Side-chain changes in a minibinder against a bacterial HTH domain-containing protein

The starting design is a 72-residue, three-helix minibinder that lies against a bacterial helix-turn-helix (HTH) domain-containing protein, mainly through its first helix. All complexes described here are models, and every binding outcome is a prediction drawn from them rather than a measurement.

Target sequence: MIDPFKRIILLALQKTRRPLSTSEVAKKTRMDWATAKAKLASLHRKGKVNSKKVAIRKVGFTEKRVPSKILWSTRKIK

Starting design: SEETFEEFLFEKEEEIDEAFRTISDREVLESTVERLLRRVERFMYDHDNPSEYAKERVRELKEYVERKMRRQ

In silico complex, binder last:
């Protein structure tokens, strides 16, 4: 049996028409953020989900580091 | 890891900035932002000894929030 947390994540991603951030996955699946991240990373290593790192420049206090956000999907991410 | 911490921090920073954009009631705004900052602190301490980098990033975030609250 596939890990039920991973199954729940896959279903949430398959139902959603757009890629989701780690926080969005955690909210939709009612998982703790760290749990959702660990499961997403595992699914990615197994080739079950795609990911894209999105660099979003934050207006404000930190010009020193390009912030990154990871989007997850069961589909190709453009 | 520092990458995972930075991802979490970035997403919480987005939530904090969104709160400042959308919440007009000052008490609700302050409560929301304080809750988000506590989540960041808990996340930092859940990963063994927090690095000096992580401590500094959290300090910077707290200072940023304080400045934003004063200007509301």
């Amino acid at each position: 049996m596939i890990d039920p947390f991973k199954r729940i994540i896959l279903l949430a991603l398959q139902k959603t028409r757009r890629p989701l951030s780690t926080s969005e996955v955690a909210k939709k699946t009612r998982m703790d953020w760290a749990t959702a991240k660990a499961k997403l990373a595992s699914l990615h290593r197994k080739g079950k989900v795609n990911s894209k790192k999105v660099a979003i420049r934050k207006v404000g206090f930190t010009e020193k580091r390009v912030p990154s956000k990871i989007l997850w999907s069961t589909r190709k991410i453009k | 890891s520092e990458e995972t911490f930075e991802e979490f921090l970035f997403e919480k920073e987005e939530e904090i900035d969104e709160a400042f954009r959308t919440i007009s009631d000052r008490e609700v705004l302050e409560s929301t932002v304080e809750r988000l900052l506590r989540r960041v602190e808990r996340f930092m301490y859940d990963h063994d000894n927090p690095s000096e980098y992580a401590k500094e990033r959290v300090r910077e975030l707290k200072e940023y929030v304080e400045r934003k609250m004063r200007r509301q």

At one end of the interface, binder T4, E7, F8 and F43 gather around target W33. Binder E7 also pairs with target K37, and binder E11 hydrogen-bonds to target S23 and W33. Farther along helix 1, binder F10, E13, E14 and D17 meet a lysine-rich target loop and the adjoining strand, while helix 3 reaches G60, F61 and R65 in that loop. Each candidate is made from the best design so far, called the incumbent, and compared with it. All changes are in the binder.

The first candidate combines E14R and E15A in helix 1. E14 forms a salt bridge with target K69, whereas E15 only grazes target S23 and K27. The pair is predicted to destabilize the complex severely, and no reliable pose emerges. Placing arginine opposite a lysine probably turns attraction into repulsion, although E15A may also contribute.

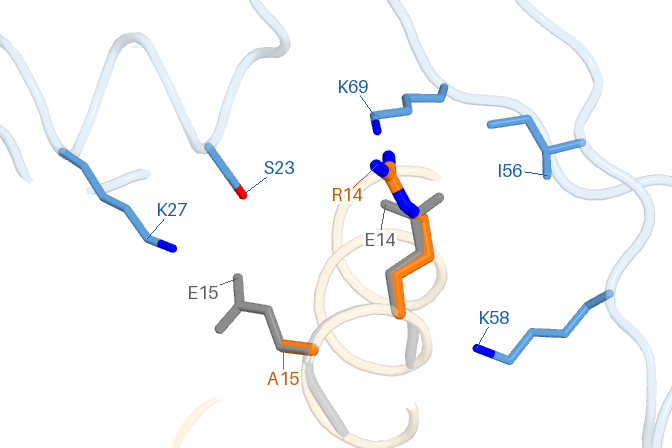
E14R and E15A, overlaid on the earlier pose near target S23, K27, I56, K58 and K69, with old side chains in gray, new ones in orange and target residues in blue. The close-ups each come from a single predicted structure, whose polar contacts are dashed; the discussion ignores those that don't recur across predictions.

E13A shortens a helix 1 glutamate that rests against target K58 and F61. This change is expected to enhance affinity greatly, and the candidate becomes the incumbent. A13 keeps the contact with F61, which binder F10 now reaches too, and binder E11 gains a hydrogen bond to the backbone of target T22. Binder F10 leaves target I56 and K69, and binder D17 loses its salt bridge to target K58. A methyl group likely suits the aromatic ring better than a carboxylate does and lets the helix settle more closely.

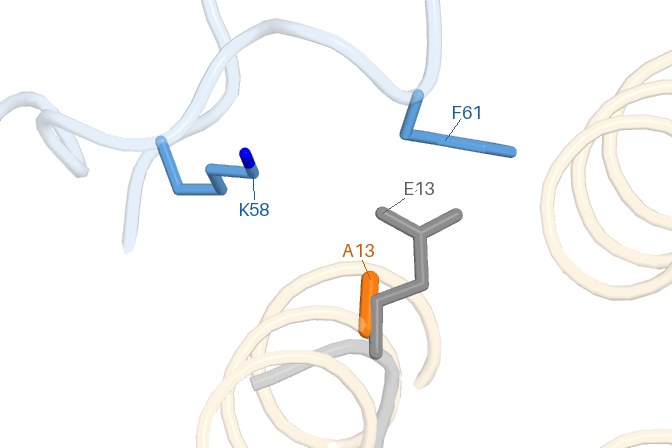
E13A beside target K58 and F61.

The next candidate carries D17K and K68E. D17 now has only marginal contact with target K58, and binder K68, in helix 3, has no stable partner on the target. The predicted effect is strongly negative, with no dependable binding arrangement. A lysine at position 17 would face an already positive loop, a plausible cause that cannot be separated from the charge reversal at 68.

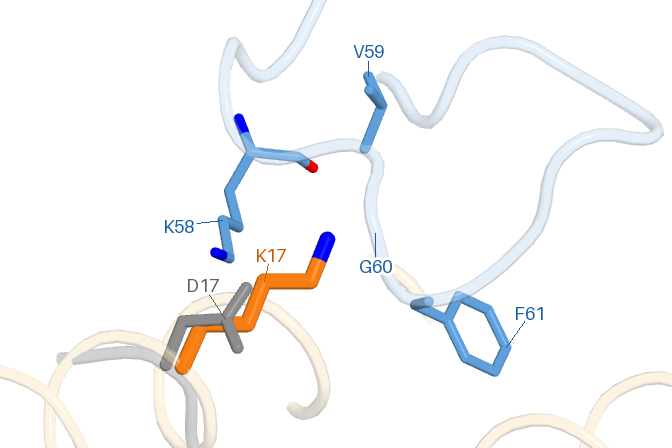
D17K, overlaid on the earlier pose, with target K58, V59, G60 and F61.

Y53D replaces a helix 3 tyrosine that hydrogen-bonds to target R65. The candidate performs about as well as the incumbent in silico and is not kept. D53 forms a salt bridge with R65, but binder R21 approaches the like-charged target R57, and binder Y64 shifts from target F61 to V59. Exchanging one polar link to the arginine for another apparently yields little net gain.

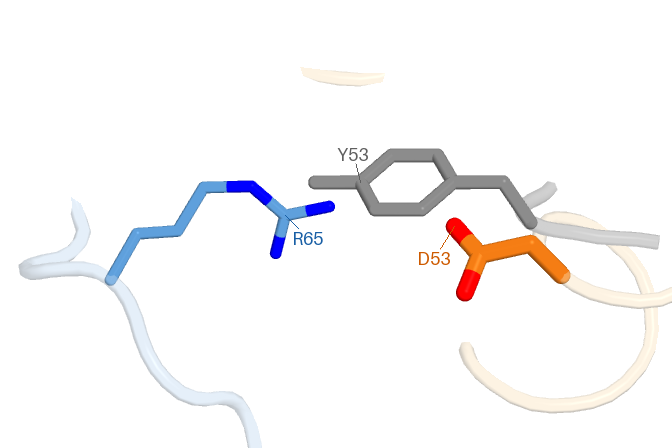
Y53D beside target R65.

E7Q removes the charge from a helix 1 residue that hydrogen-bonds to target T22, lies against W33, K37 and I70, and forms a salt bridge with K37. Affinity is expected to fall sharply. Q7 still touches W33, but its link to K37 is now a hydrogen bond, and the T22 and I70 contacts are gone. Because glutamine is nearly the size of glutamate, the result points to the carboxylate as the important feature.

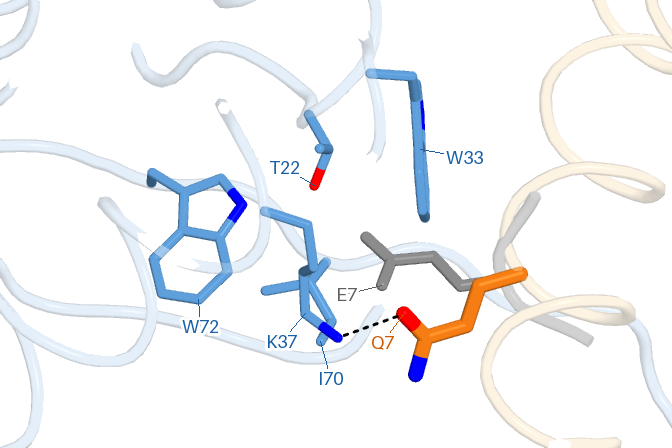
E7Q among target T22, W33, K37, I70 and W72.

Another candidate joins E7Q with Y53D, altering both the glutamate held by target T22 and K37 and the tyrosine bonded to target R65. It underperforms in silico, though by a smaller margin than E7Q alone. Q7 retains only its contact with target W33, and D53 scarcely reaches R65. The missing charge at position 7 is the likely liability, and the contacts do not explain the milder penalty.

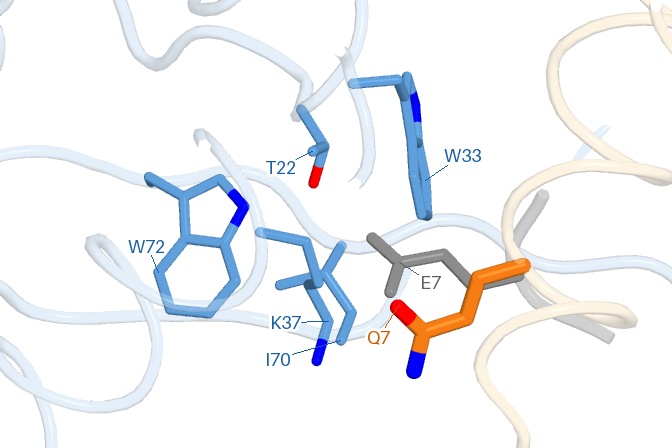
E7Q, from the candidate that also carries Y53D, with target T22, W33, K37, I70 and W72.

E6Q and D17E are made together in helix 1. In the incumbent, E6 forms a salt bridge with target R65, and D17 brushes target K58. The combination is predicted to destabilize the complex. Q6 has no lasting target contact, while E17 lies against target V59 and binder R21 moves close to target R57. Binder L9 and F10 also lose their contacts with target F61 and S68, respectively. The lost salt bridge may account for the decline, but neither change is tested alone.

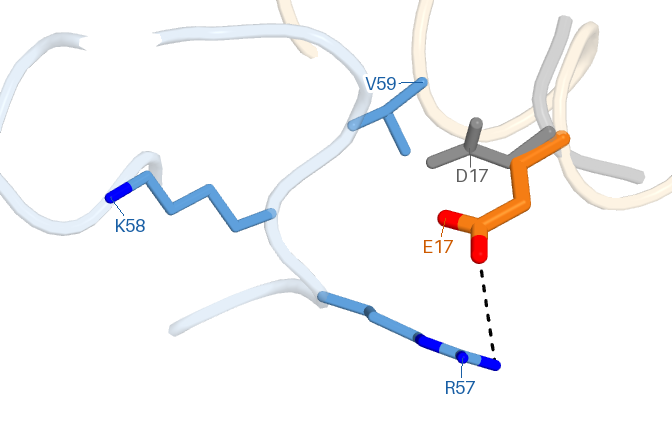
D17E near target R57, K58 and V59.

E7S puts a short, neutral side chain in place of the glutamate that spans target T22, W33, K37 and I70. The predicted effect is large and negative, and the binder finds no convincing pose. Serine offers neither the reach nor the charge of glutamate. Together with E7Q, this suggests that a polar group alone is insufficient here.

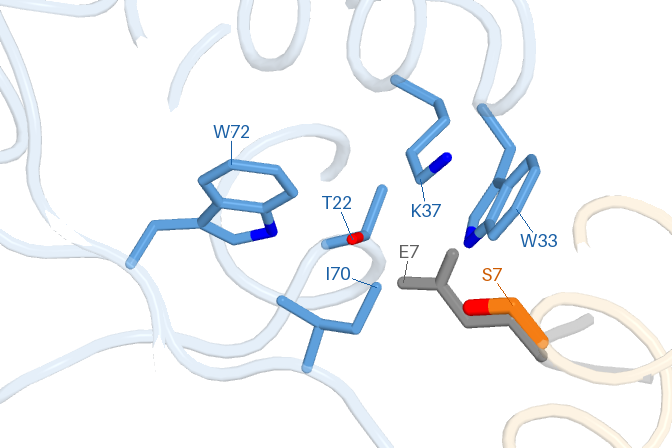
E7S with target T22, W33, K37, I70 and W72.

The following candidate pairs D17S in helix 1 with R57Q in helix 3. D17 makes little contact with target K58, and binder R57 sits close to the like-charged target K64. The candidate outperforms the incumbent in silico and replaces it, so later candidates carry E13A, D17S and R57Q. S17 hydrogen-bonds to the backbone of K58, Q57 lightly touches target F61 and R65, and binder E60 gains a salt bridge to R65. The backbone bond and the relief of repulsion are both plausible benefits, and their shares are unknown.

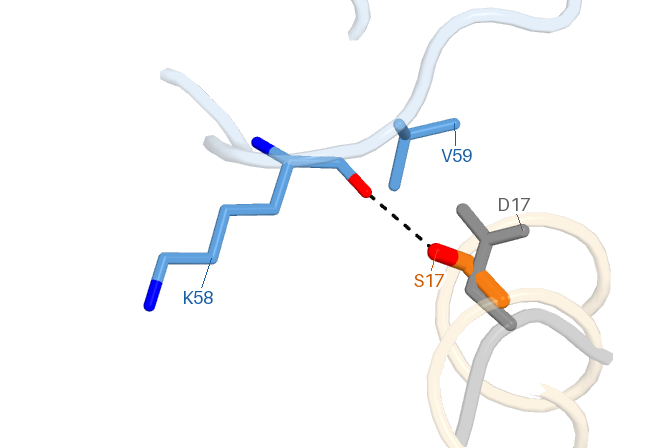
D17S beside target K58 and V59.

E18D shortens an acidic helix 1 residue that has no persistent contact with the target. Predicted affinity is essentially unchanged, and the incumbent stays. D18 likewise finds no partner, as might be expected of a conservative change outside the interface. The salt bridge from binder E60 to target R65 disappears without evident cost.

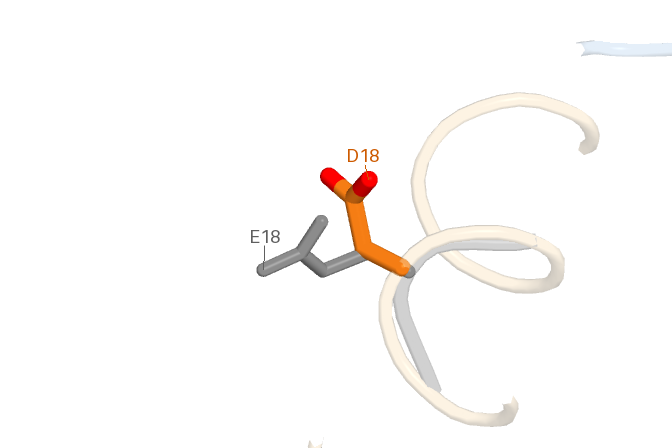
E18D, with no target residue close enough to be drawn.

Y53D is next combined with K68L. In this incumbent, Y53 only skims target R65, and binder K68 remains clear of the target. The predicted effect is neutral, and neither change is retained. D53 pairs with R65 as binder E60 lets go of it, and L68 makes no stable target contact. The arginine seems simply to trade one acidic partner for another.

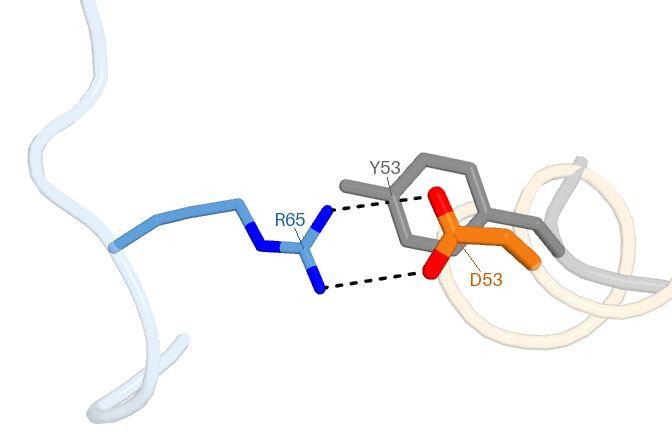
Y53D, from the candidate that also carries K68L, beside target R65.

A further candidate combines F10A with Y53D. F10, in helix 1, nestles against target F61, R65, P67 and S68, while Y53 is at the fringe of R65. The pair is expected to reduce affinity. A10 touches target I56, P67, S68 and K69 but not F61 or R65, and D53 has no steady partner. Binder S17 loses its backbone hydrogen bond, and binder E60 loses its salt bridges to target K64 and R65. Since Y53D makes little difference in the preceding candidate, removal of the aromatic ring probably drives this rearrangement.

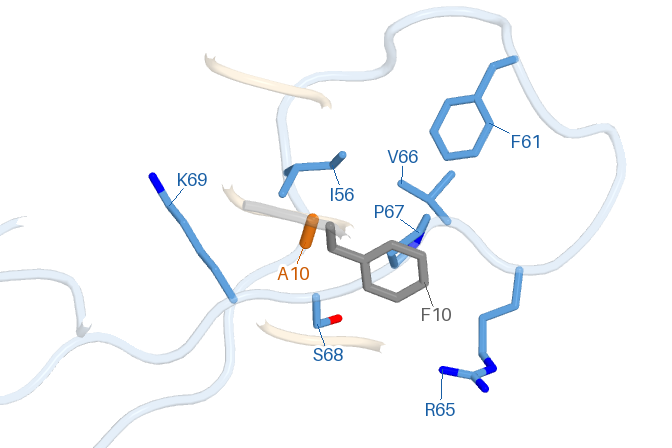
F10A among target I56, F61, R65, V66, P67, S68 and K69.

D48A changes a binder loop residue with no regular target contact. It is predicted to destabilize the complex greatly, leaving no trustworthy pose. Interface contacts do not explain this. The aspartate may support the turn between helices 2 and 3, or contribute to overall attraction to the positively charged target.

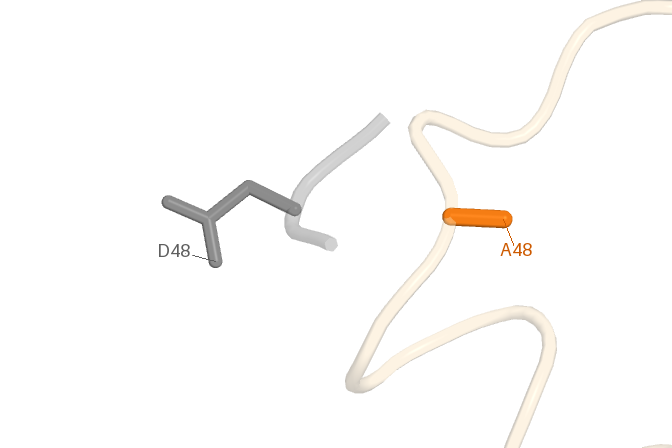
D48A, overlaid on the earlier pose, with no target residue close enough to be drawn.

Y53D is then made alone on the current incumbent, where the tyrosine has only a glancing contact with target R65. Expected affinity stays about level, and the change is not adopted. D53 again forms a salt bridge with R65 while binder E60 loses its own. Binder E11 gains packing against target W33 but gives up a hydrogen bond to S23. These exchanges appear to cancel.

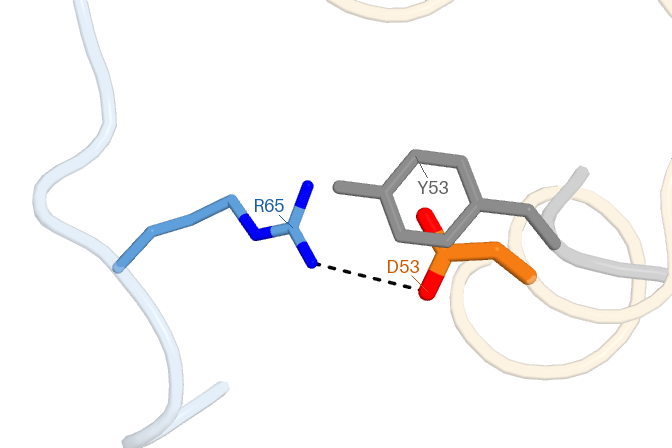
Y53D alongside target R65.

F10A is also tested with E60S. F10 contacts target F61, R65, P67 and S68, and E60, in helix 3, lies against F61 and forms salt bridges with target K64 and R65. The candidate underperforms badly in silico and yields no reliable pose. Both changes remove support from the same target loop. The decline exceeds that of F10A with Y53D, which suggests a role for E60, although E60S is never isolated.

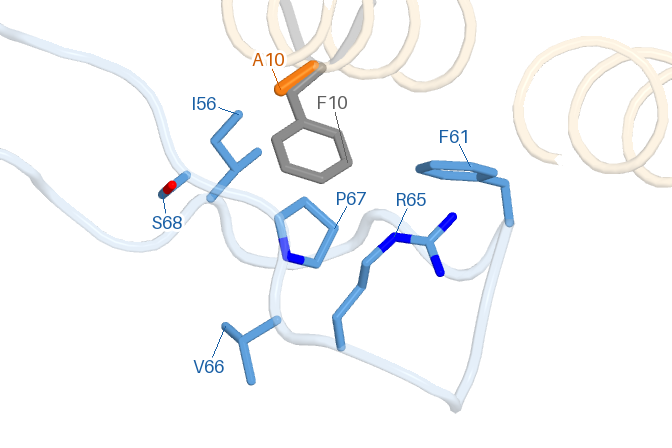
F10A, overlaid on the earlier pose, with target I56, F61, R65, V66, P67 and S68.

Y64E replaces a helix 3 tyrosine that covers target G60 and F61. The predicted effect is negative, and the incumbent stands. E64 keeps the G60 contact but not the one with F61. Binder F10, S17 and E60 also lose their links to target R65, the K58 backbone and K64, respectively. Even on a positive loop, this spot appears to suit an aromatic ring better than an acid.

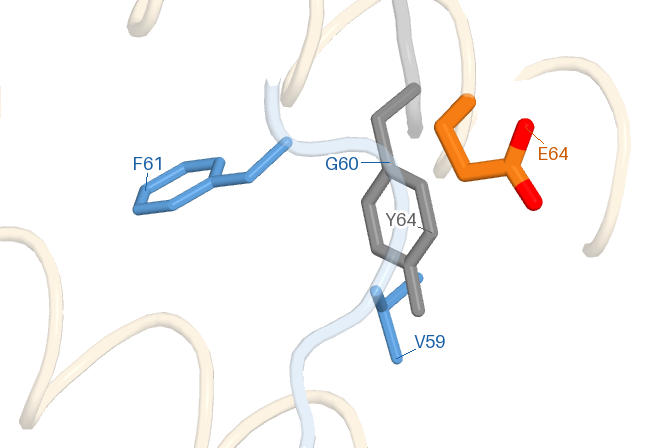
Y64E near target V59, G60 and F61.

The best design overall carries E13A, D17S and R57Q. It has a confidently modeled interface and is predicted to bind far better than the starting design.

Final design: SEETFEEFLFEKAEEISEAFRTISDREVLESTVERLLRRVERFMYDHDNPSEYAKEQVRELKEYVERKMRRQ

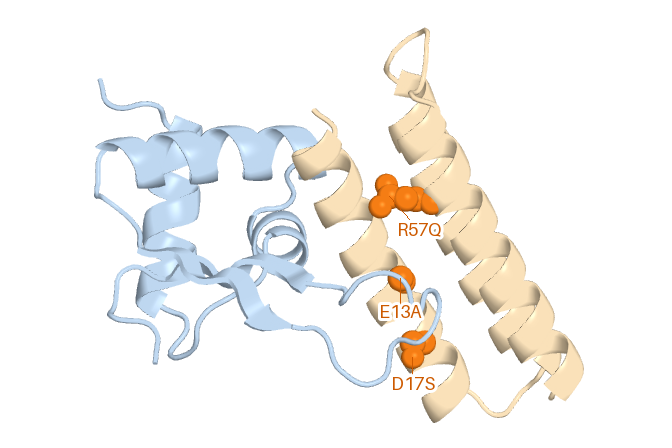
The whole final complex, with the target in pale blue, the binder in pale orange and side chains that differ from the start as orange spheres.

The predictions favor a binder that holds two parts of this target. Around target W33, they favor glutamate at binder position 7, reaching T22 and K37, over glutamine or serine. Binder T4, F8, E11 and F43 complete that patch, though none is varied here. Around target F61, they favor a largely nonpolar surface, with a small alanine at binder position 13 and aromatic rings at 10 and 64, accompanied by L9 and L61.

On evidence from paired changes only, the models also favor acids at binder positions 14 and 60, facing target K69 and K64, and possibly at 6. Serine at 17 is favored together with neutral glutamine at 57. The features to avoid are positive charges facing the lysine-rich loop and strand, glutamate at 13 or 64 beside target F61, and alanine in place of binder D48. The changes tried at 18 and 53 offer no predicted gain, even when they create a salt bridge to target R65.